# Refining a minibinder against SecB

The target was the protein-export protein SecB from Alphaproteobacteria.

Target sequence: MDEQDNLSITGNAPLENGEDTMPAAGLISQYIKDLSFENPNAPAIFQNPAAPAIDVQFNIGAAQVGEEVHEVTLKIEVRADAEGQTAFIVDLAYAGLFGLRNIPGEHVQPFLLGEAPRLLFPFARRVLADAVRDGGFPPLMLEPIDFAALYLQQSENQPQPTVSGFGQA

Starting binder: EDEEKELIKEFLKDFVEELKDAVIEWARSMLGIDPDKEVEVEVDIDLDDEDKKYEVNISIKIT

Computed backbone of the complex, before any changes:
């Protein structure tokens, strides 16, 4: 007889109910917590032809907000300065709720501070890009369709290697 | 503890590399700056044991 006599039944491997052994981590929801945009030297700054210097500060924090739920906040400050003049400042606090279950303790923080920000960043980036564009920093002024400019832009991603047939562009 | 910090740094290496590429791409597409400018990256991890709040600070500069 075994000391495991506190149960009448020898159960299978711990699999069912209370034995959720599969590690799982997932994004439950995401949202902007705070967004601000400053364009303190407009409109004069738009006449400055200097390429701006870019300073991006990321702050990644995680807080437990439930027993298996953590909020990861990706705070991003972007400052663009052209020759010592501020072009713009964007501050974004972008967050996601993550559910973690059966994650080994030594892996919880690496997920929350490494993997989760990587998952959130593409969305935060689009928010930032939209704010900057709305701040008056458009990348280009194109007439209805400038296929030469558009083609050159795309060719940077996929250069056309052939010499025959492409002509002299 | 210390192993946890090392795991955090290992995961952050991948994120930092993706961030550098994304910031450069974003700067080029939105601001027209030269992506060959110097890029500086600093990573600073601040551990707050009171609420088990870890903070990671990453600074990316394109000059």
């Amino acid at each position: 007889m075994d000391e495991q006599d506190n149960l009448s039944i020898t159960g299978n491997a711990p699999l069912e109910n209370g034995e959720d052994t599969m590690p799982a981590a997932g994004l439950i929801s995401q949202y902007i917590k705070d967004l601000s945009f400053e364009n303190p030297n407009a409109p004069a700054i738009f006449q400055n032809p200097a390429a701006p210097a870019i300073d991006v500060q990321f702050n990644i924090g995680a807080a437990q907000v439930g027993e298996e739920v953590h909020e990861v906040t990706l705070k991003i400050e972007v400052r663009a300065d052209a020759e010592g003049q501020t072009a713009f400042i964007v501050d974004l606090a972008y967050a996601g709720l993550f559910g973690l279950r059966n994650i080994p303790g030594e892996h919880v923080q690496p997920f929350l501070l490494g993997e989760a920000p990587r998952l959130l960043f593409p969305f935060a980036r689009r928010v930032l890009a939209d704010a900057v564009r709305d701040g008056g920093f458009p990348p280009l002024m194109l007439e209805p369709i400038d296929f030469a400019a558009l083609y050159l832009q795309q060719s940077e991603n996929q250069p056309q290697p052939t010499v025959s047939g492409f002509g002299q562009a | 503890e210390d192993e946890e910090k090392e795991l955090i740094k290992e995961f952050l290496k991948d994120f930092v590399e993706e961030l550098k590429d994304a910031v450069i791409e974003w700067a080029r597409s939105m601001l027209g700056i030269d992506p060959d400018k110097e890029v500086e990256v600093e990573v600073d991890i601040d551990l707050d044991d009171e609420d088990k709040k870890y903070e990671v600070n990453i600074s990316i500069k394109i000059t």

All structures and binding outcomes here were predicted, with no affinity measurements behind them.

## L12E

Against the target, L12E made for a worse predicted binder than the starting design, which remained the template, the best design so far. The binder's helical L12 had rested against target G114, whereas the variant could not be docked reliably. A charged carboxylate was probably a poor substitute for leucine beside this largely nonpolar surface.

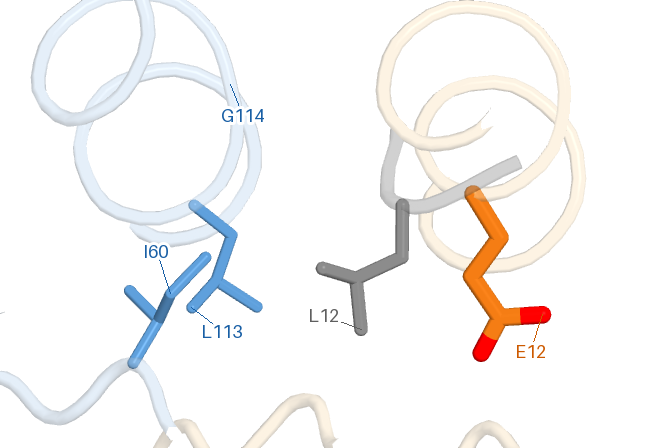
L12E near target I60, L113 and G114, with the old side chain gray, the new one orange and target residues blue. Dashes in these pictures mark polar contacts in a single prediction; some don't hold up in repeat predictions, and the text doesn't count them.

## I62V

I62V appeared to boost predicted binding and entered the template. At the end of the binder's second strand, valine kept the backbone hydrogen bond to target I54 but gave up isoleucine's packing there. New contacts arose elsewhere, including binder L7 with target H107 and binder F11 with target G114. The smaller side chain may have let the binder settle differently.

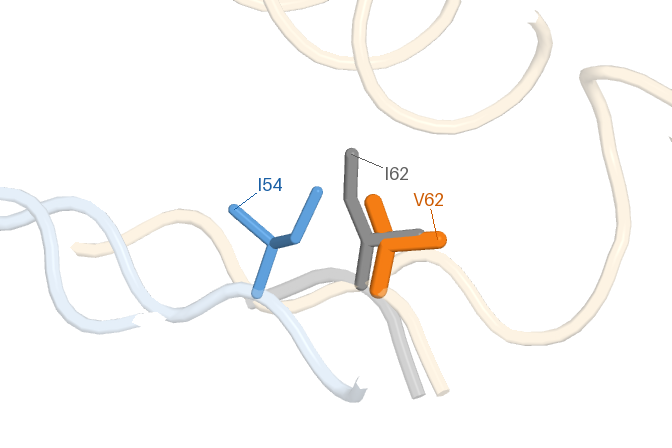
I62V beside target I54.

## W26L+M30Q+K37R+V56A

The binder bearing W26L+M30Q+K37R+V56A was predicted to engage the target more tightly than the template did, and all four changes were carried forward. In the helix, W26 had lain against target V78 and V132, while leucine only grazed V78. Q30 traded methionine's contact with target F88 for packing on V132 and a hydrogen bond to the A129 backbone.

In the binder's loop, R37 brushed target A51 and P52, where lysine had made no lasting contact. In the strand, A56 kept its backbone bond and packing with target I60 but no longer reached L113. The new hydrogen bond may have helped, though no single change could be credited.

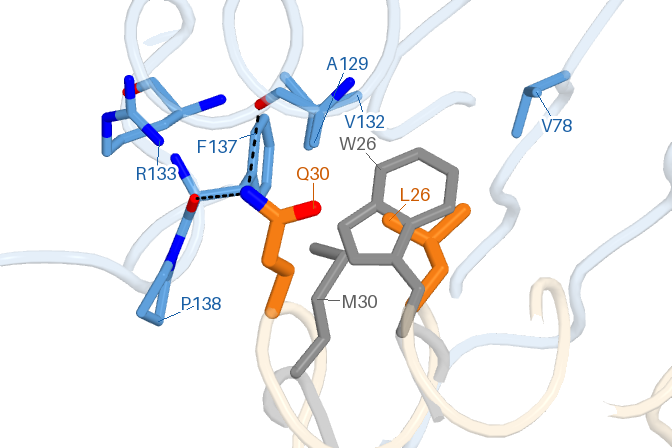
M30Q and W26L near target V78, A129, V132 and F137, with the old binder laid onto the new pose.

## L7Y+S29A

Against the target, L7Y+S29A made for a far worse predicted binder. Both changes lay in the helix, where tyrosine met target P110 as leucine had, and alanine, like serine, only skimmed target P138. However, binder E4 and Y54 both lost interactions with target Q109. The bulky ring may have disturbed that end of the interface, but this variant could not separate the two changes.

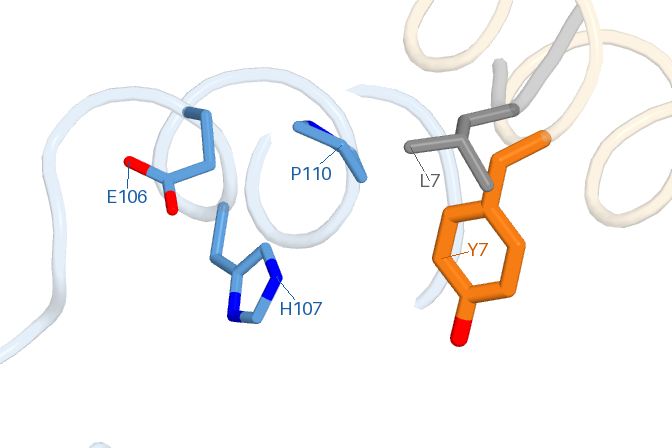
L7Y near target E106, H107 and P110.

## L19N

L19N appeared to compromise predicted binding severely. From the middle of the binder's helix, L19 had nestled against target F58 and F121, and with asparagine no dependable binding arrangement emerged. A polar amide probably could not replace leucine's hydrophobic contact with two aromatic rings.

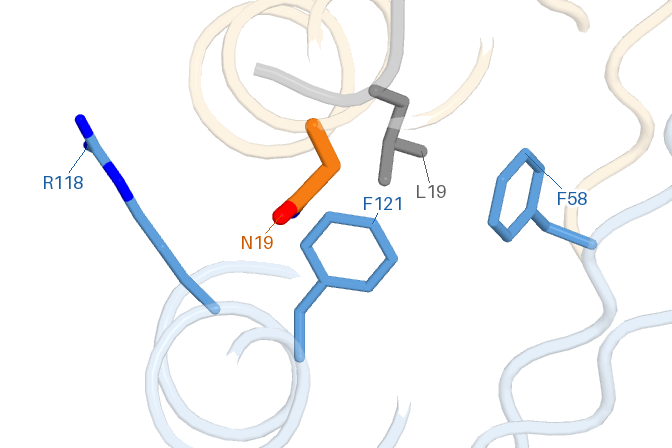
L19N near target F58, R118 and F121, with the variant laid onto the earlier design's pose.

## L7R+L12I+E18I+E55I

The binder bearing L7R+L12I+E18I+E55I was predicted to engage the target far less tightly than the template did. In the helix, R7 lost leucine's contact with target P110, I12 pressed on target G114 where leucine had sat loosely, and I18 exchanged a salt bridge to target R118 for packing on R118 and F121. In the strand, I55 gave up glutamate's hydrogen bond to target N59 for glancing contacts. The lost polar interactions and weaker hold on P110 were both plausible causes.

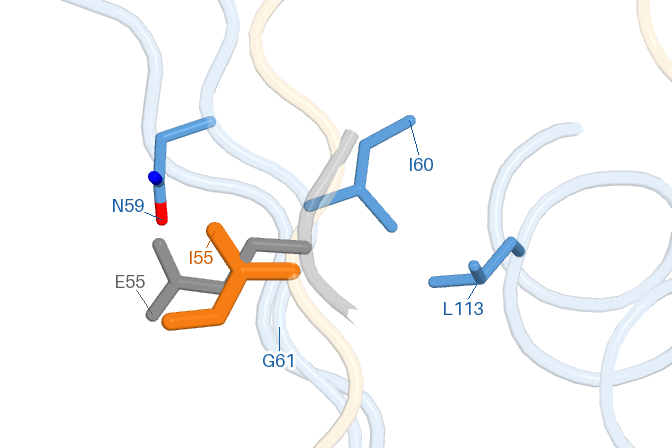
E55I near target N59, I60, G61 and L113.

## L7Y

Against the target, L7Y alone made for a worse predicted binder. Tyrosine again took leucine's place on target P110, while binder E4 lost contact with that proline and binder Y54 lost its hydrogen bond to target Q109. The larger ring seemed to unsettle its neighbors. The drop was milder than with L7Y+S29A, suggesting that S29A had added to the earlier loss.

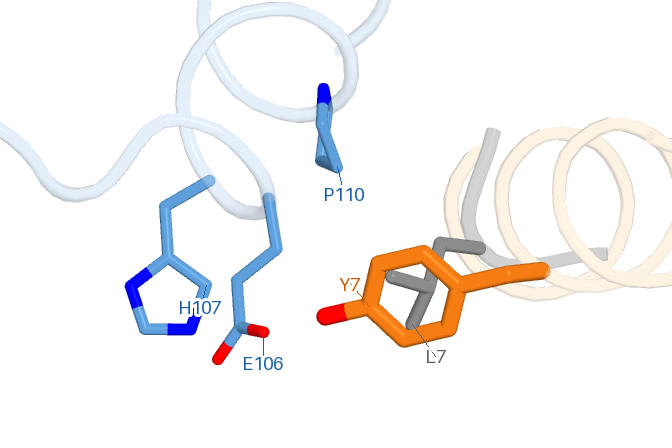
L7Y beside target E106, H107 and P110.

## L12M

L12M appeared to compromise predicted binding badly. Methionine touched target I60, L113 and G114 as lightly as leucine had, but binder E4 came away from target Q109 and P110, and binder F11 from G114. Being hydrophobic was apparently not enough here, and leucine's shape may have helped seat the helix.

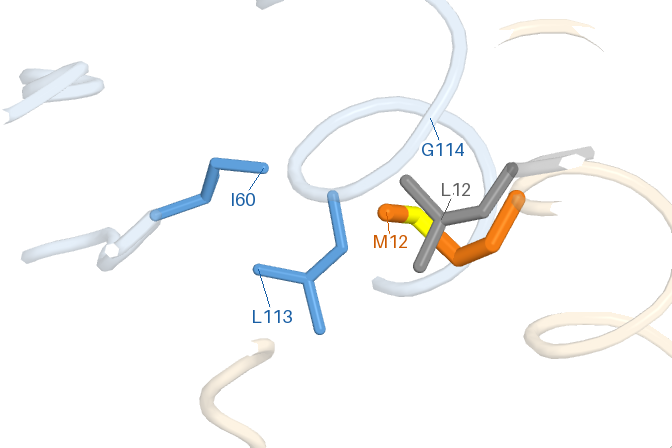
L12M near target I60, L113 and G114.

## L31Y

The binder bearing L31Y was predicted to engage the target less tightly than the template did. At the end of the binder's helix, L31 had filled a hydrophobic patch formed by target P52, I54, F88 and F137. Tyrosine reached only P52, and neighboring binder Q30 left target A129 and V132 for the P138 backbone. The rigid, hydroxyl-tipped ring probably did not fit the patch.

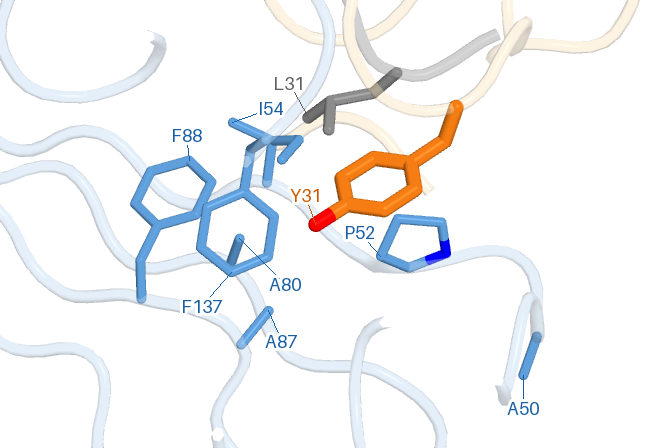
L31Y among target residues including P52, I54, F88 and F137.

## A27M

Against the target, A27M made for a worse predicted binder. The longer helical side chain turned a faint contact with target I54 into a firm one, but binder V23 lost target F58, Q30 lost target V132 and E4 lost target P110. Filling this space may have pushed the helix away from its other contacts.

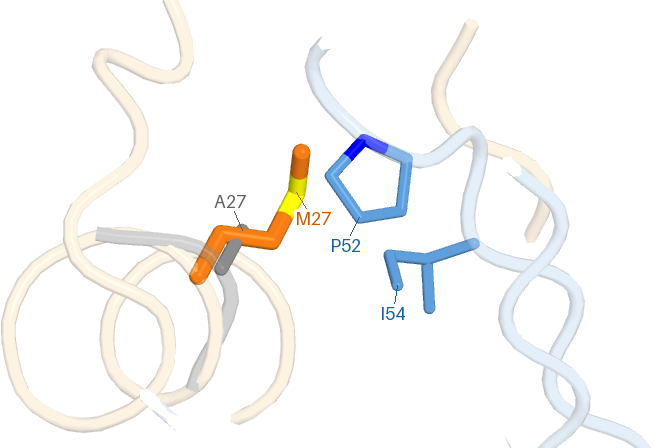
A27M near target P52 and I54.

## N57S+I60W

N57S+I60W appeared to compromise predicted binding greatly, and the variant had no convincing docked structure. Both positions lay in the binder strand that paired with the target's sheet. Binder N57 had hydrogen-bonded to target N59, while binder I60 had bonded to the backbone of target V56 and leaned on F58. Serine may have been too short, tryptophan too large, or both.

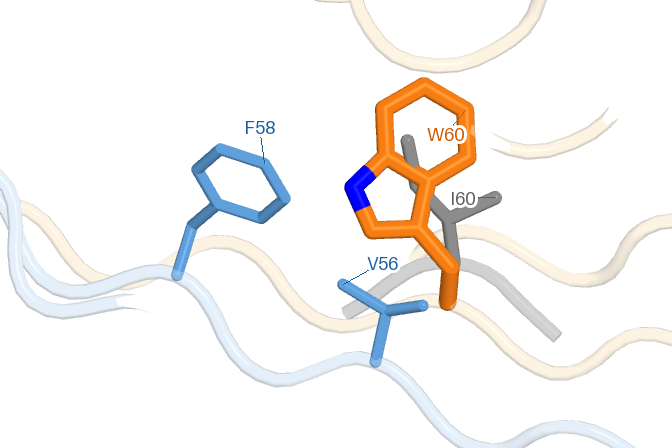
Binder I60W near target V56 and F58.

## A56G

The binder bearing A56G was predicted to engage the target much less tightly than the template did. Glycine kept the backbone bond to target I60 but had no side chain to pack against it, and binder Y54 lost its hydrogen bond to target Q109. Although valine had earlier given way to alanine, removing the last methyl group may have left a gap and loosened the strand.

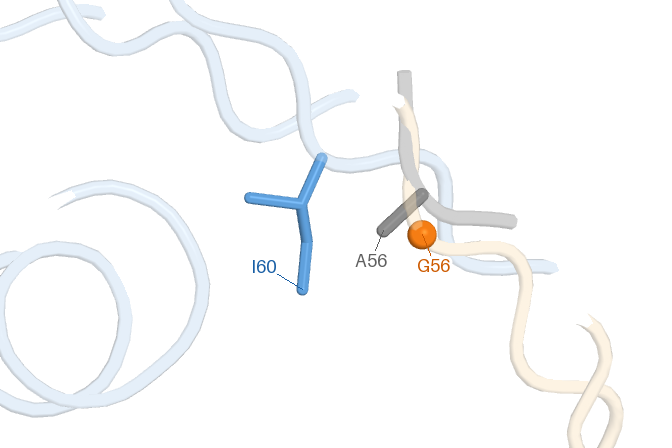
A56G beside target I60.

## E18M

Against the target, E18M made for a worse predicted binder. Methionine lay against target R118 and F121 but could not form glutamate's salt bridge with R118. Isoleucine had made the same trade in an earlier combination, and this single change suggested that the charge pair was worth more than the added packing.

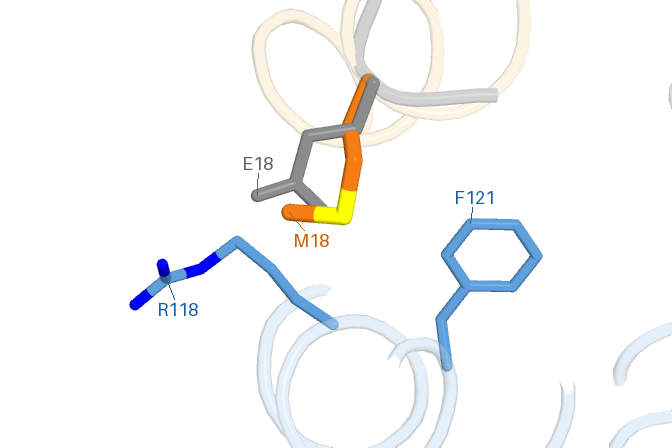
E18M near target R118 and F121.

## F11Q+I33D

F11Q+I33D appeared to compromise predicted binding. In the helix, glutamine preserved phenylalanine's contacts with target P110 and G114. In the loop, aspartate lost isoleucine's hold on target P52 and I54, while nearby binder L31 lost target F88 and Q30 shifted away from target A129 and V132. A charge beside this hydrophobic patch was a plausible cause, though losing the aromatic ring could also have mattered.

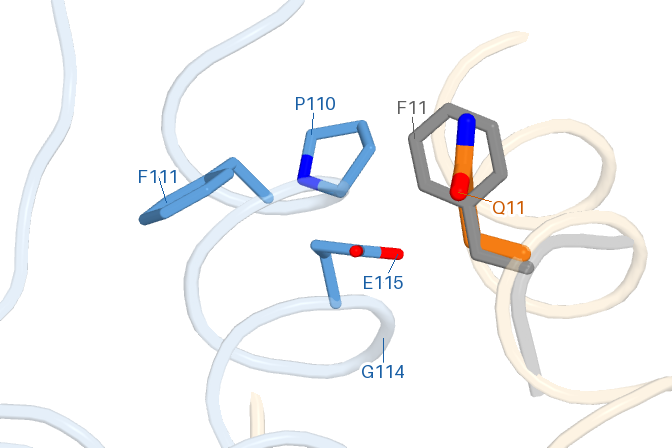
F11Q near target P110, F111, G114 and E115.

## F11Y

The binder bearing F11Y was predicted to engage the target about as tightly as the template did, and the change was not kept. Tyrosine retained the contacts with target P110 and G114 and added F111 and E115. The site seemed to have room for a hydroxyl, but broader contact alone brought no clear benefit.

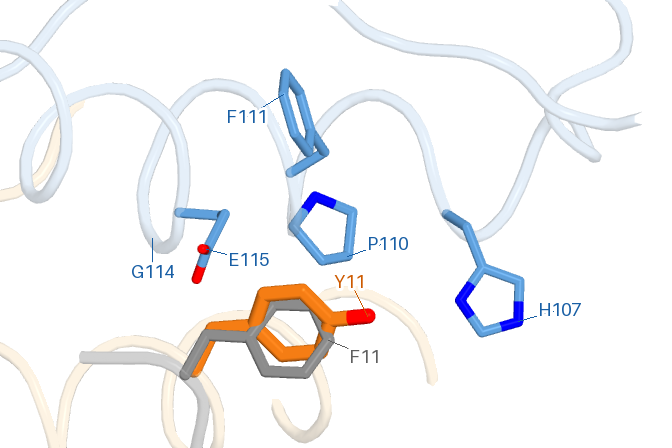
F11Y near target H107, P110, F111, G114 and E115.

## E4M+F11Y

Against the target, E4M+F11Y made for a better predicted binder, which became the template. Near the start of the binder's helix, M4 lay on target E106 and P110, where glutamate had touched Q109 and P110. Y11 now hydrogen-bonded to target H107 and packed against P110, F111 and E115.

Since F11Y alone had been neutral, the gain presumably came from E4M or from the two together. Methionine removed a negative charge near target E106 and may have helped position the tyrosine.

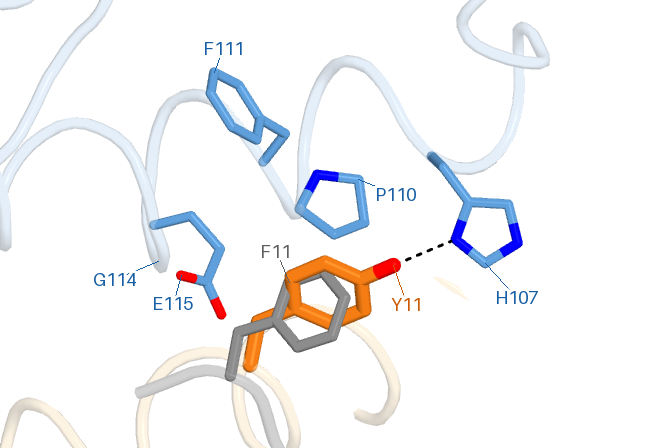
F11Y in the double variant, near target H107, P110, F111, G114 and E115.

## D51N

D51N appeared to compromise predicted binding sharply. Neither aspartate nor asparagine made lasting contact with the target from this binder loop. Elsewhere, binder Y11 gained packing on target G114 and binder Y54 a backbone bond to target A62, so the contacts did not explain the loss.

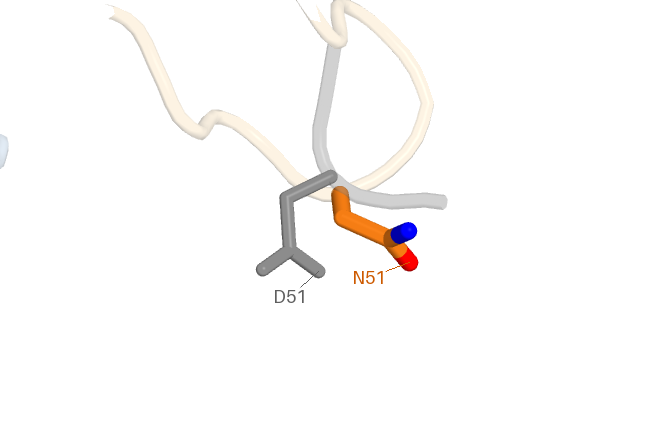
D51N, with no target residue close enough to be drawn.

## I8V

The binder bearing I8V was predicted to engage the target far less tightly than the template did. From the helix, valine touched target P110 and L113 just as isoleucine had. The contacts offered no explanation, although valine's smaller size and weaker preference for helices may have contributed.

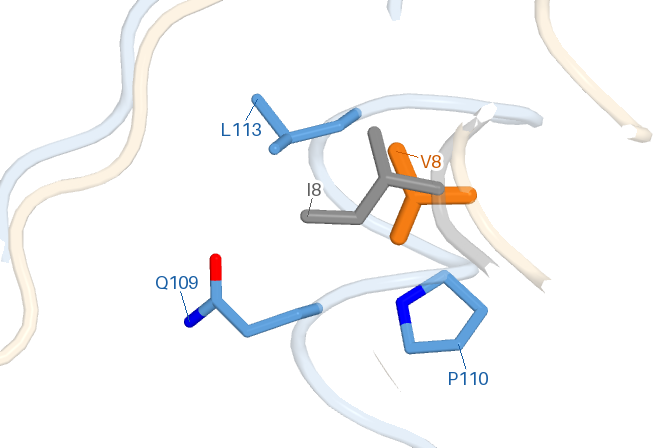
I8V near target Q109, P110 and L113.

## The best design

The best design carried E4M+F11Y+W26L+M30Q+K37R+V56A+I62V. It had a confidently modelled interface and was predicted to bind far better than the starting design.

Final binder: EDEMKELIKEYLKDFVEELKDAVIELARSQLGIDPDREVEVEVDIDLDDEDKKYEANISIKVT

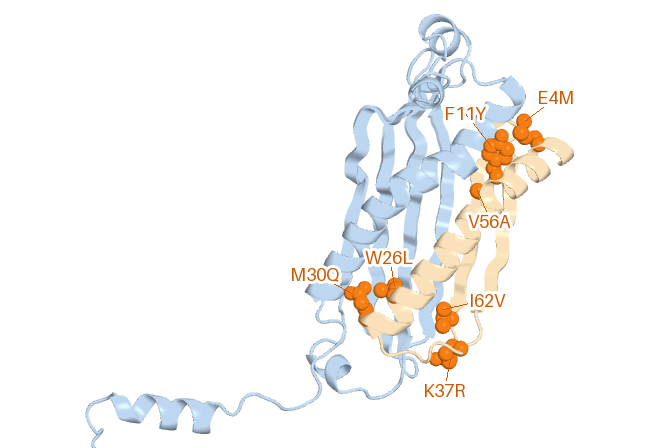
The final complex, with the target pale blue, the binder pale orange and side chains that differ from the start as orange spheres.

## What SecB wanted from a binder

The predictions favored a strand paired through its backbone with target I54, V56, F58 and I60, alongside a helix covering the neighboring hydrophobic surface. On the strand, they favored alanine over glycine at binder position 56 and valine over isoleucine at 62.

Along the helix, they favored well-fitted aliphatic side chains: L7 and I8 at target P110, L12 at target G114, L19 against target F58 and F121, and L31 in the patch around target F88 and F137. Binder F15 also lay against target P117, R118 and F121, but was never varied. Methionine at binder position 4 with tyrosine at 11 suited the target surface around E106, H107 and P110.

Polar groups were favored where they had partners, most clearly binder E18 with target R118. Binder Q30 bonded to the target A129 backbone, and binder E55 and N57 to target N59, though none of these was changed alone.

The predictions argued against polar replacements at binder positions 12 and 19, extra bulk at 7, 27 and 31, and trading the salt bridge at 18 for packing. Even the conservative L12M, I8V and D51N carried large predicted costs, so chemical similarity was no guarantee of a safe change.